# Designing a minibinder for ComK

The target is the ComK protein from Bacillales.

Target sequence: MVIVLNGLEGYRHIEWLSIQAVETYETEHYLTRIIASQGVYYSTCRISTFMNRICHLNGSTYEGRVIAARKLLSVLRQPPILIGYSTNTIIAIPFPKADKGSIYLFHRQFTATALEDGTTLIKTHQGSEFIITIGQRAFKRRMDQAEMFFQMMKP

Starting binder: SLSKFLEKAIENSGGLPEEFRQILESLLEKAKRVEAAGPGNKRLTYIFEFNINFNIEEYKDEDDPKEAKKLIKILEELKKLLEKFKNQ

The two are predicted to dock like this:
């Protein structure tokens, strides 16, 4: 059974999810794939629209969170995005996909293994696997930034 | 001082891309907070140093290295001043 996160009913469902990754996933029917601890979900919305919607559910826009992260981290390019502020600090880390689109990895919701070809294998705790194709030094730098941001923002 | 160096670097940054000026201005704001808190606030100095190092590494392999080398030179000097600040 394919579970789709669209419309009012889909938005209410998102609030229950422990999201681990969100990726561009273009098929005949879907544009975005969502990996959560509860399972795999889909959306007909583009990834940017979906990410902005989860940001709105948490009190502000995606763009506002980008601006805040840039100031807090003194960085301009592709900052990690703070999604939640309560007892669980939730940070989404943007990466390009090799072919087209984006993937957001949720901090501390995956393991990473450096591969001999210079890419990085990601395995979410749910079990989904991805290849991150930016260089391994840049990947580690992004992971270290996300961890520092997490420590800054946790209650 | 950290903030005085950055103020001078920003004033002398004619020709730097706006992106780099924004990074320097953000670092200036943080430098003032670090100076006010003192070198005993290890959390603030760690975060400040991390942000300096992140930008050095982010731009050292830039496709157009001329402007990036200018930014990196400023950040490397700032890093030296931060080491001096930490040893007070």
């Amino acid at each position: 059974m394919v579970i789709v996160l669209n419309g009012l009913e889909g938005y209410r469902h998102i609030e229950w999810l422990s999201i681990q990754a969100v990726e561009t996933y273009e098929t005949e029917h879907y544009l975005t794939r969502i990996i959560a601890s509860q399972g795999v979900y889909y959306s007909t919305c583009r990834i940017s629209t979906f990410m902005n919607r989860i940001c709105h559910l948490n009190g502000s826009t995606y763009e506002g969170r980008v601006i805040a992260a840039r100031k807090l981290l003194s960085v301009l390019r592709q900052p990690p995005i703070l999604i939640g502020y309560s007892t669980n600090t939730i940070i989404a880390i943007p990466f390009p996909k090799a072919d087209k689109g984006s993937i957001y990895l949720f901090h501390r919701q995956f393991t990473a293994t450096a591969l001999e070809d210079g890419t990085t294998l990601i395995k979410t705790h749910q079990g989904s696997e991805f290849i991150i194709t930016i260089g391994q030094r840049a990947f580690k730098r992004r992971m270290d930034q996300a961890e520092m941001f997490f420590q800054m923002m946790k209650p | 001082s950290l903030s005085k160096f950055l103020e001078k670097a920003i004033e002398n940054s004619g020709g730097l891309p706006e992106e780099f000026r924004q990074i320097l201005e953000s670092l200036l704001e943080k430098a003032k907070r670090v100076e006010a808190a003192g070198p005993g606030n290890k959390r603030l100095t760690y975060i400040f140093e991390f942000n300096i190092n992140f930008n050095i590494e982010e731009y050292k392999d830039e496709d157009d290295p001329k402007e990036a080398k200018k930014l990196i030179k400023i950040l490397e000097e700032l890093k030296k001043l931060l080491e001096k600040f930490k040893n007070q």

All structures and effects described here are computed, and none has been confirmed by experiment.

## Trial 1: What does E62→K do?

Prediction: Computed binding goes down sharply. E62, in a binder loop, forms a salt bridge with target R77, and with lysine there the complex can no longer be modelled reliably. Putting a positive charge beside the arginine probably turns attraction into repulsion.

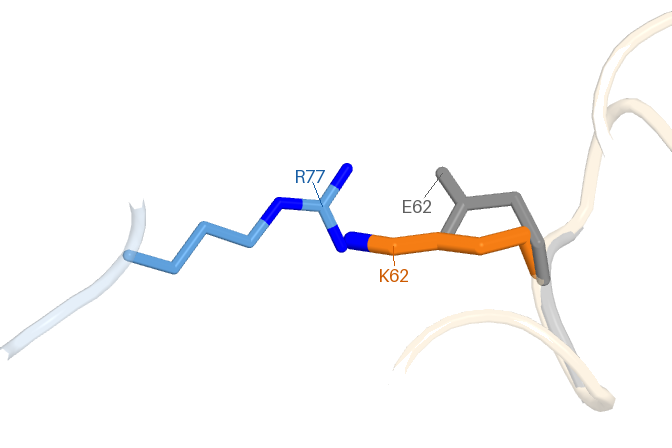
E62→K overlaid on the earlier pose near R77, with the old side chain gray, the new one orange and target residues blue. Throughout, dashed lines are the polar contacts of just the one model drawn; the text goes by what most predictions agree on, which may be fewer bonds.

## Trial 2: How does L27→Q/F54→W fare?

Prediction: The pair ranks worse. On binder helix 2, Q27 rests against target S74 as leucine did. On helix 3, W54 keeps phenylalanine's packing against target V75, R141 and Q145, and its backbone gains a hydrogen bond to R141. Binder N51 trades packing on S74 for a hydrogen bond to the target's L73 backbone. These contacts offer no clear explanation for the drop.

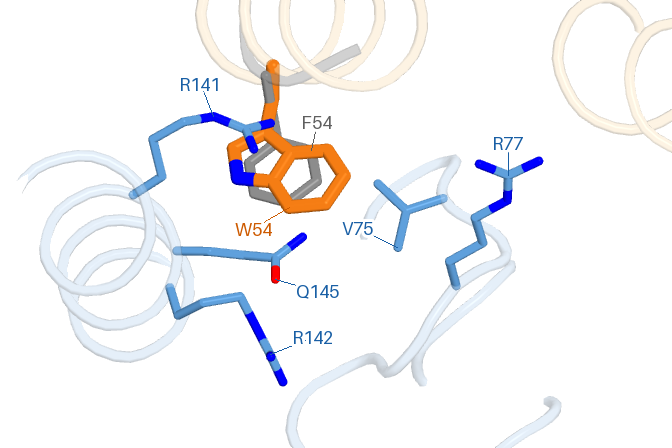
F54→W with target V75, R141 and Q145.

## Trial 3: What happens with F54→N?

Prediction: Predicted affinity falls steeply. Asparagine touches target R141 and hydrogen-bonds to it, but loses V75 and Q145. Binder Y46 and E58 pick up contacts with target M148 and R77, respectively, yet these apparently cannot make up for the ring's broad packing surface.

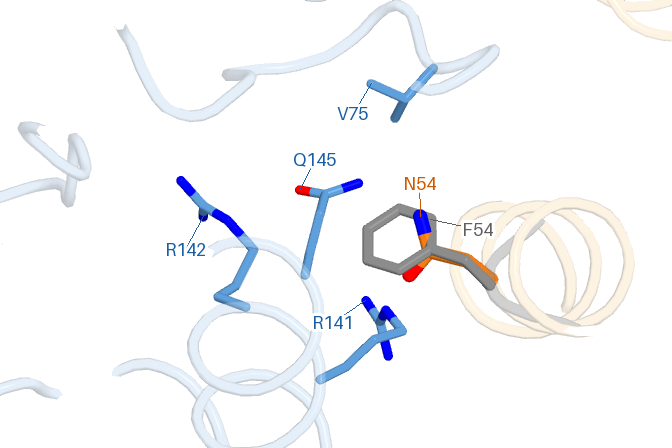
F54→N with target V75, R141 and Q145.

## Trial 4: What about F50→D?

Prediction: The change is predicted to destabilize the complex severely. F50, on binder helix 3, lies against target D144, Q145 and M148, while the variant has no dependable placement. Aspartate likely both strips away that packing and brings a negative charge close to D144.

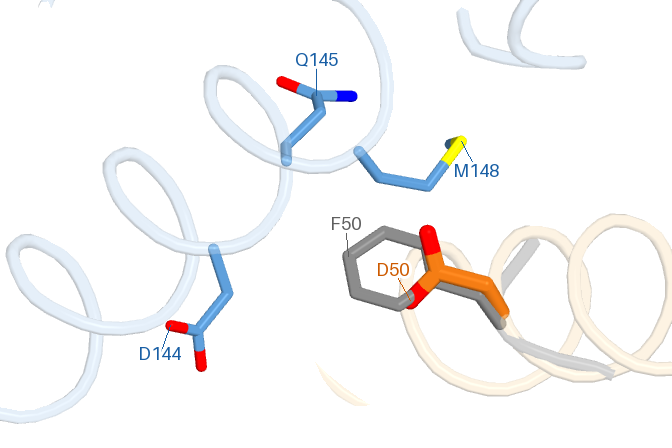
F50→D overlaid on the earlier pose near target D144, Q145 and M148.

## Trial 5: What does L27→Q do alone?

Prediction: The ranking is essentially unchanged, and the working design keeps leucine. Either side chain packs against target S74. Binder N51 shifts as in trial 2, and binder K30 loses its hydrogen bond to the target's L72 backbone, at no evident net cost. This points to tryptophan as the likelier cause of the drop in trial 2.

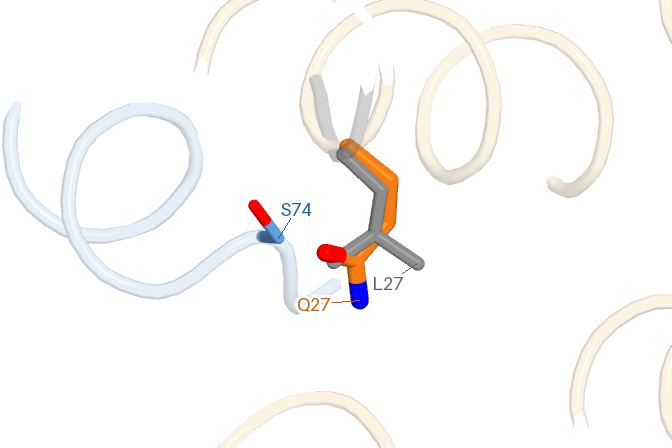
L27→Q beside target S74.

## Trial 6: How does F54→L compare?

Prediction: It ranks far worse. Phenylalanine's contacts with target V75, R141 and Q145 give way to an uncertain binding arrangement. Leucine is also hydrophobic, so the site seems to need the reach and flat face of a ring as well.

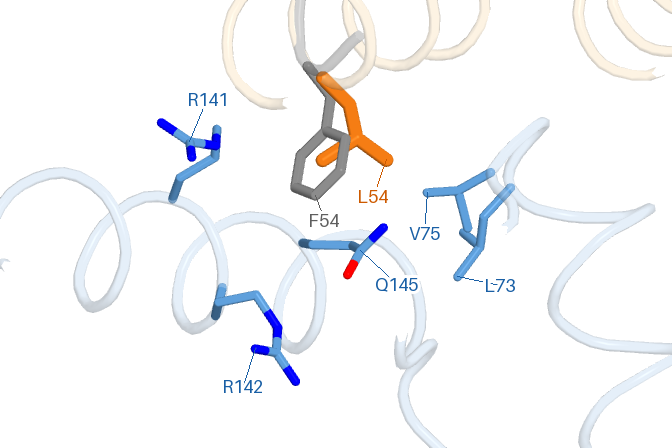
F54→L overlaid on the earlier pose near target V75, R141 and Q145.

## Trial 7: What follows from F54→Q/N55→H?

Prediction: Computed binding drops a long way. The pair replaces both the ring at 54 and the neighboring asparagine that hydrogen-bonds to the target's S74 backbone, and no trustworthy complex emerges. Losing the ring could be enough, so histidine's own effect is unknown.

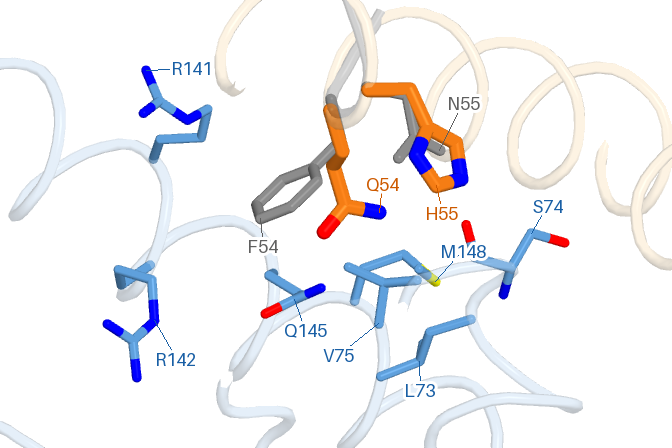
F54→Q/N55→H overlaid on the earlier pose near target S74, V75, R141 and Q145.

## Trial 8: What does F54→Y do?

Prediction: Predicted affinity rises, and Y54 enters the working design. Tyrosine preserves the packing against target V75, R141 and Q145 and adds a hydrogen bond to Q145. The site appears to suit a six-membered aromatic ring, here with a useful polar tip. The smaller and nonaromatic replacements probably cover too little of it, while tryptophan may be too bulky.

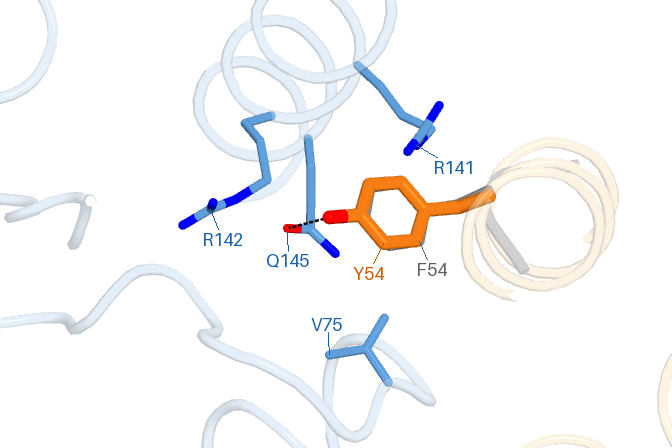
F54→Y with target V75, R141 and Q145.

## Trial 9: How does I23→S fare?

Prediction: It ranks far below the working design. I23, on binder helix 2, only grazes target S74, yet serine leaves the binder's placement in doubt. So small a contact hardly explains the loss. Isoleucine may instead support the hydrophobic packing that positions this helix.

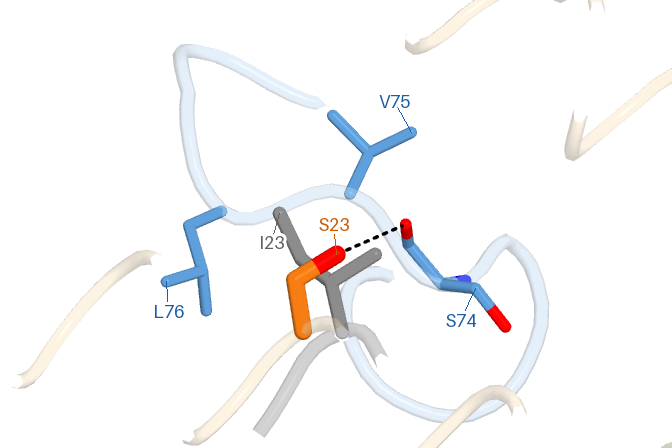
I23→S overlaid on the earlier pose near target S74, V75 and L76.

## Trial 10: What happens with E19→Q?

Prediction: Computed binding holds about level, so E19 stays. At this helix 2 position, glutamate and glutamine both lean on target L76, and in the variant binder I23 touches L76 too. The two side chains have similar shapes, which suggests that the negative charge is dispensable here.

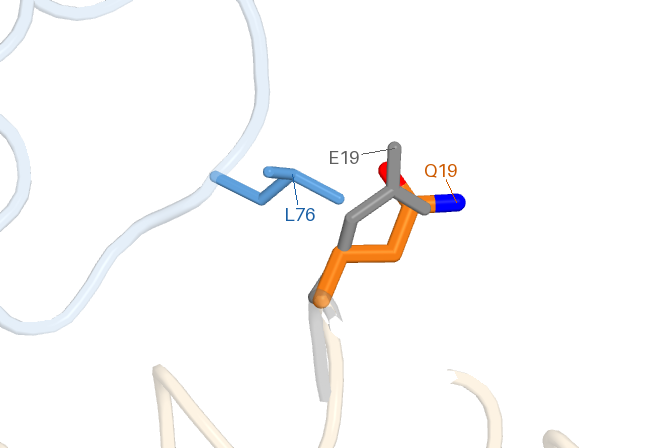
E19→Q beside target L76.

## Trial 11: What about E19→K/I23→T?

Prediction: Together they are predicted to destabilize the complex greatly. E19 had packed against target L76 and I23 had brushed S74, but the variant's contacts are too uncertain to read. A small polar residue at 23 echoes trial 9, though the charge reversal at 19 could also contribute.

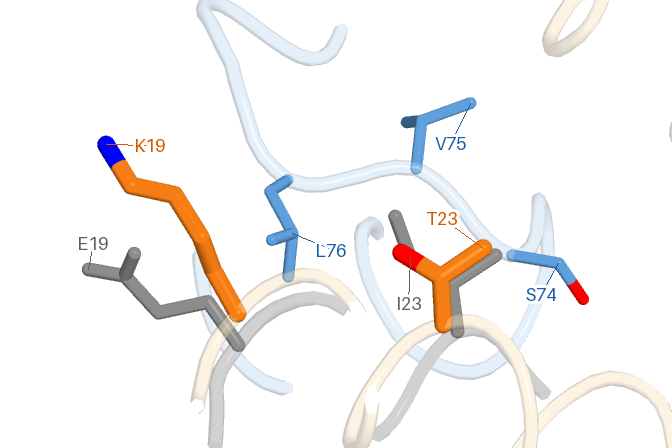
E19→K/I23→T overlaid on the earlier pose near target S74, V75 and L76.

## Trial 12: What does L71→F do?

Prediction: The variant ranks better, and F71 joins Y54 in the working design. This position on binder helix 4 makes no consistent contact with the target before or after, so the interface contacts do not explain the gain. The larger ring might improve packing within the binder.

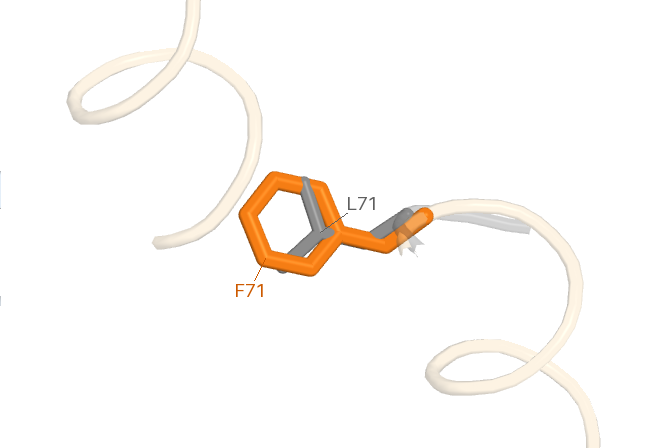
L71→F, with no target residue close enough to draw.

## Trial 13: How does E19→I compare?

Prediction: Predicted affinity falls. Isoleucine packs against target L76 just as glutamate does. Binder K30 loses its hydrogen bond to the target's L72 backbone, but that also happened without penalty in trial 5. Since glutamine was tolerated, position 19 may prefer a flexible polar side chain to a branched hydrophobic one.

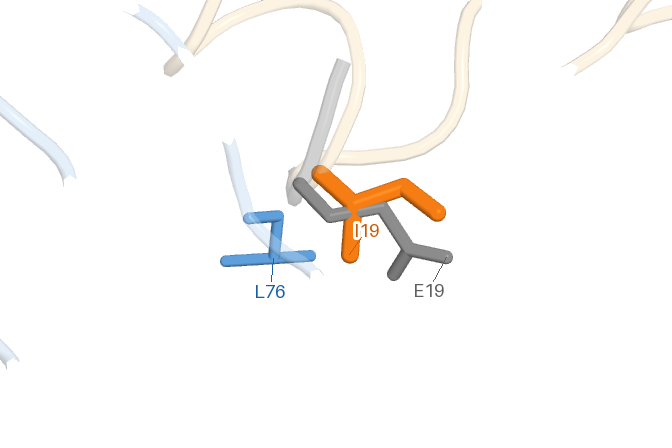
E19→I beside target L76.

## Trial 14: What follows from N55→E?

Prediction: Computed binding goes down heavily. N55 hydrogen-bonds to the target's S74 backbone, whereas E55 forms a salt bridge with target R141 and the binder sits in a different pose. Asparagine's amide can donate a hydrogen bond and a carboxylate cannot, so the change may remove a link that holds helix 3 in register.

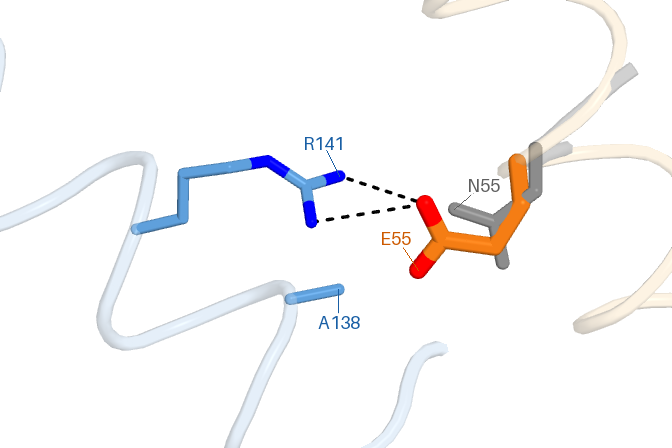
N55→E near target A138 and R141, with the old binder overlaid on the new pose.

## Trial 15: What happens with E57→L?

Prediction: The design ranks much worse. In the working design, E57 on helix 3 forms a salt bridge with target R137 and packs against R141. With leucine, no convincing bound arrangement is found, plausibly because these arginines lose a charged partner.

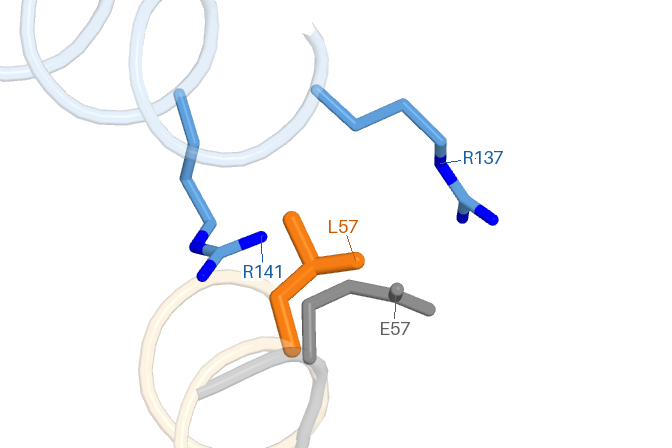
E57→L overlaid on the earlier pose near target R137 and R141.

## Trial 16: How does K30→S/N51→K fare?

Prediction: The pair is predicted to stabilize the complex, and both changes are kept. K30, on binder helix 2, had hydrogen-bonded to target S74 and to the backbone of target K71 and L72, while S30 only skims S74. On helix 3, K51 retains asparagine's packing against target L73 and S74 and adds a hydrogen bond to the L72 backbone. Lysine may reach that backbone more favorably from its new position, but neither change was tried alone.

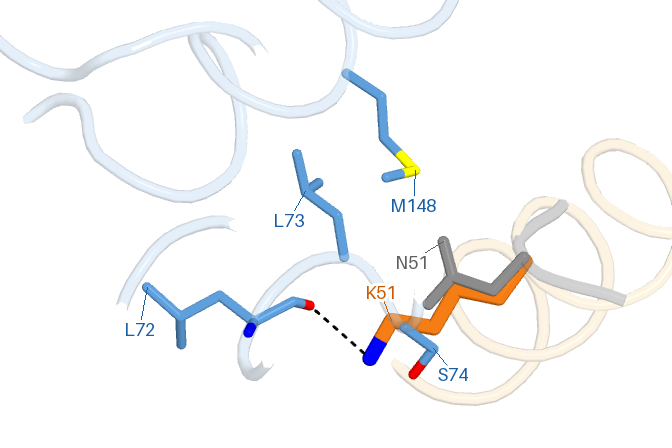
N51→K with target L72, L73, S74 and M148.

## The resulting design

The best design carries K30→S/N51→K/F54→Y/L71→F. It ranks far better than the start, and its interface is predicted with confidence.

Final binder: SLSKFLEKAIENSGGLPEEFRQILESLLESAKRVEAAGPGNKRLTYIFEFKINYNIEEYKDEDDPKEAKKFIKILEELKKLLEKFKNQ

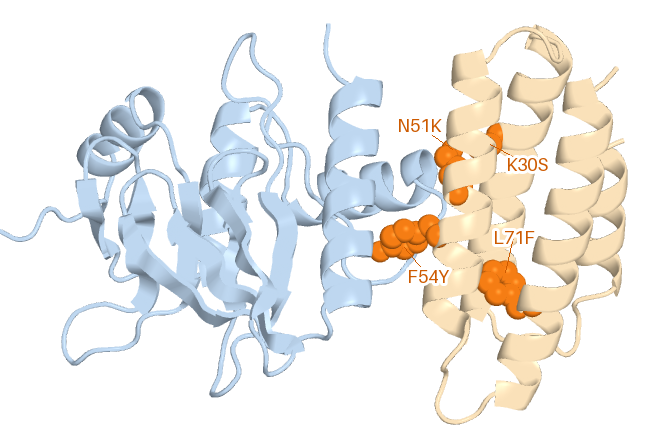
The whole final complex, with the target pale blue, the binder pale orange and side chains that differ from the start as orange spheres.

## What does ComK want from a binder?

The predictions favor two aromatic anchors on binder helix 3: phenylalanine at 50 against target D144, Q145 and M148, and tyrosine at 54 against V75, R141 and Q145. Nearby, binder I47 covers target M148 and M152, although it was never varied.

Along target residues 71 to 74, they favor hydrogen bonds to the backbone, supplied by binder S26, N55 and K51, the last tested only alongside S30. They also favor acidic partners for the target's arginines, with binder E57 and E58 near R141 and E62 at R77.

On helix 2, the modelled preference is for isoleucine at 23, while 19 accepts glutamate or glutamine and 27 accepts leucine or glutamine. Away from the interface, phenylalanine is preferred at binder position 71.

The computed results argue against a nonaromatic residue or probably tryptophan at 54, an acid at 50 or 55, leucine at 57, lysine at 62, isoleucine at 19 and a small polar residue at 23. A new hydrogen bond or salt bridge is not enough in itself: the predicted gains all keep the existing aromatic packing in place.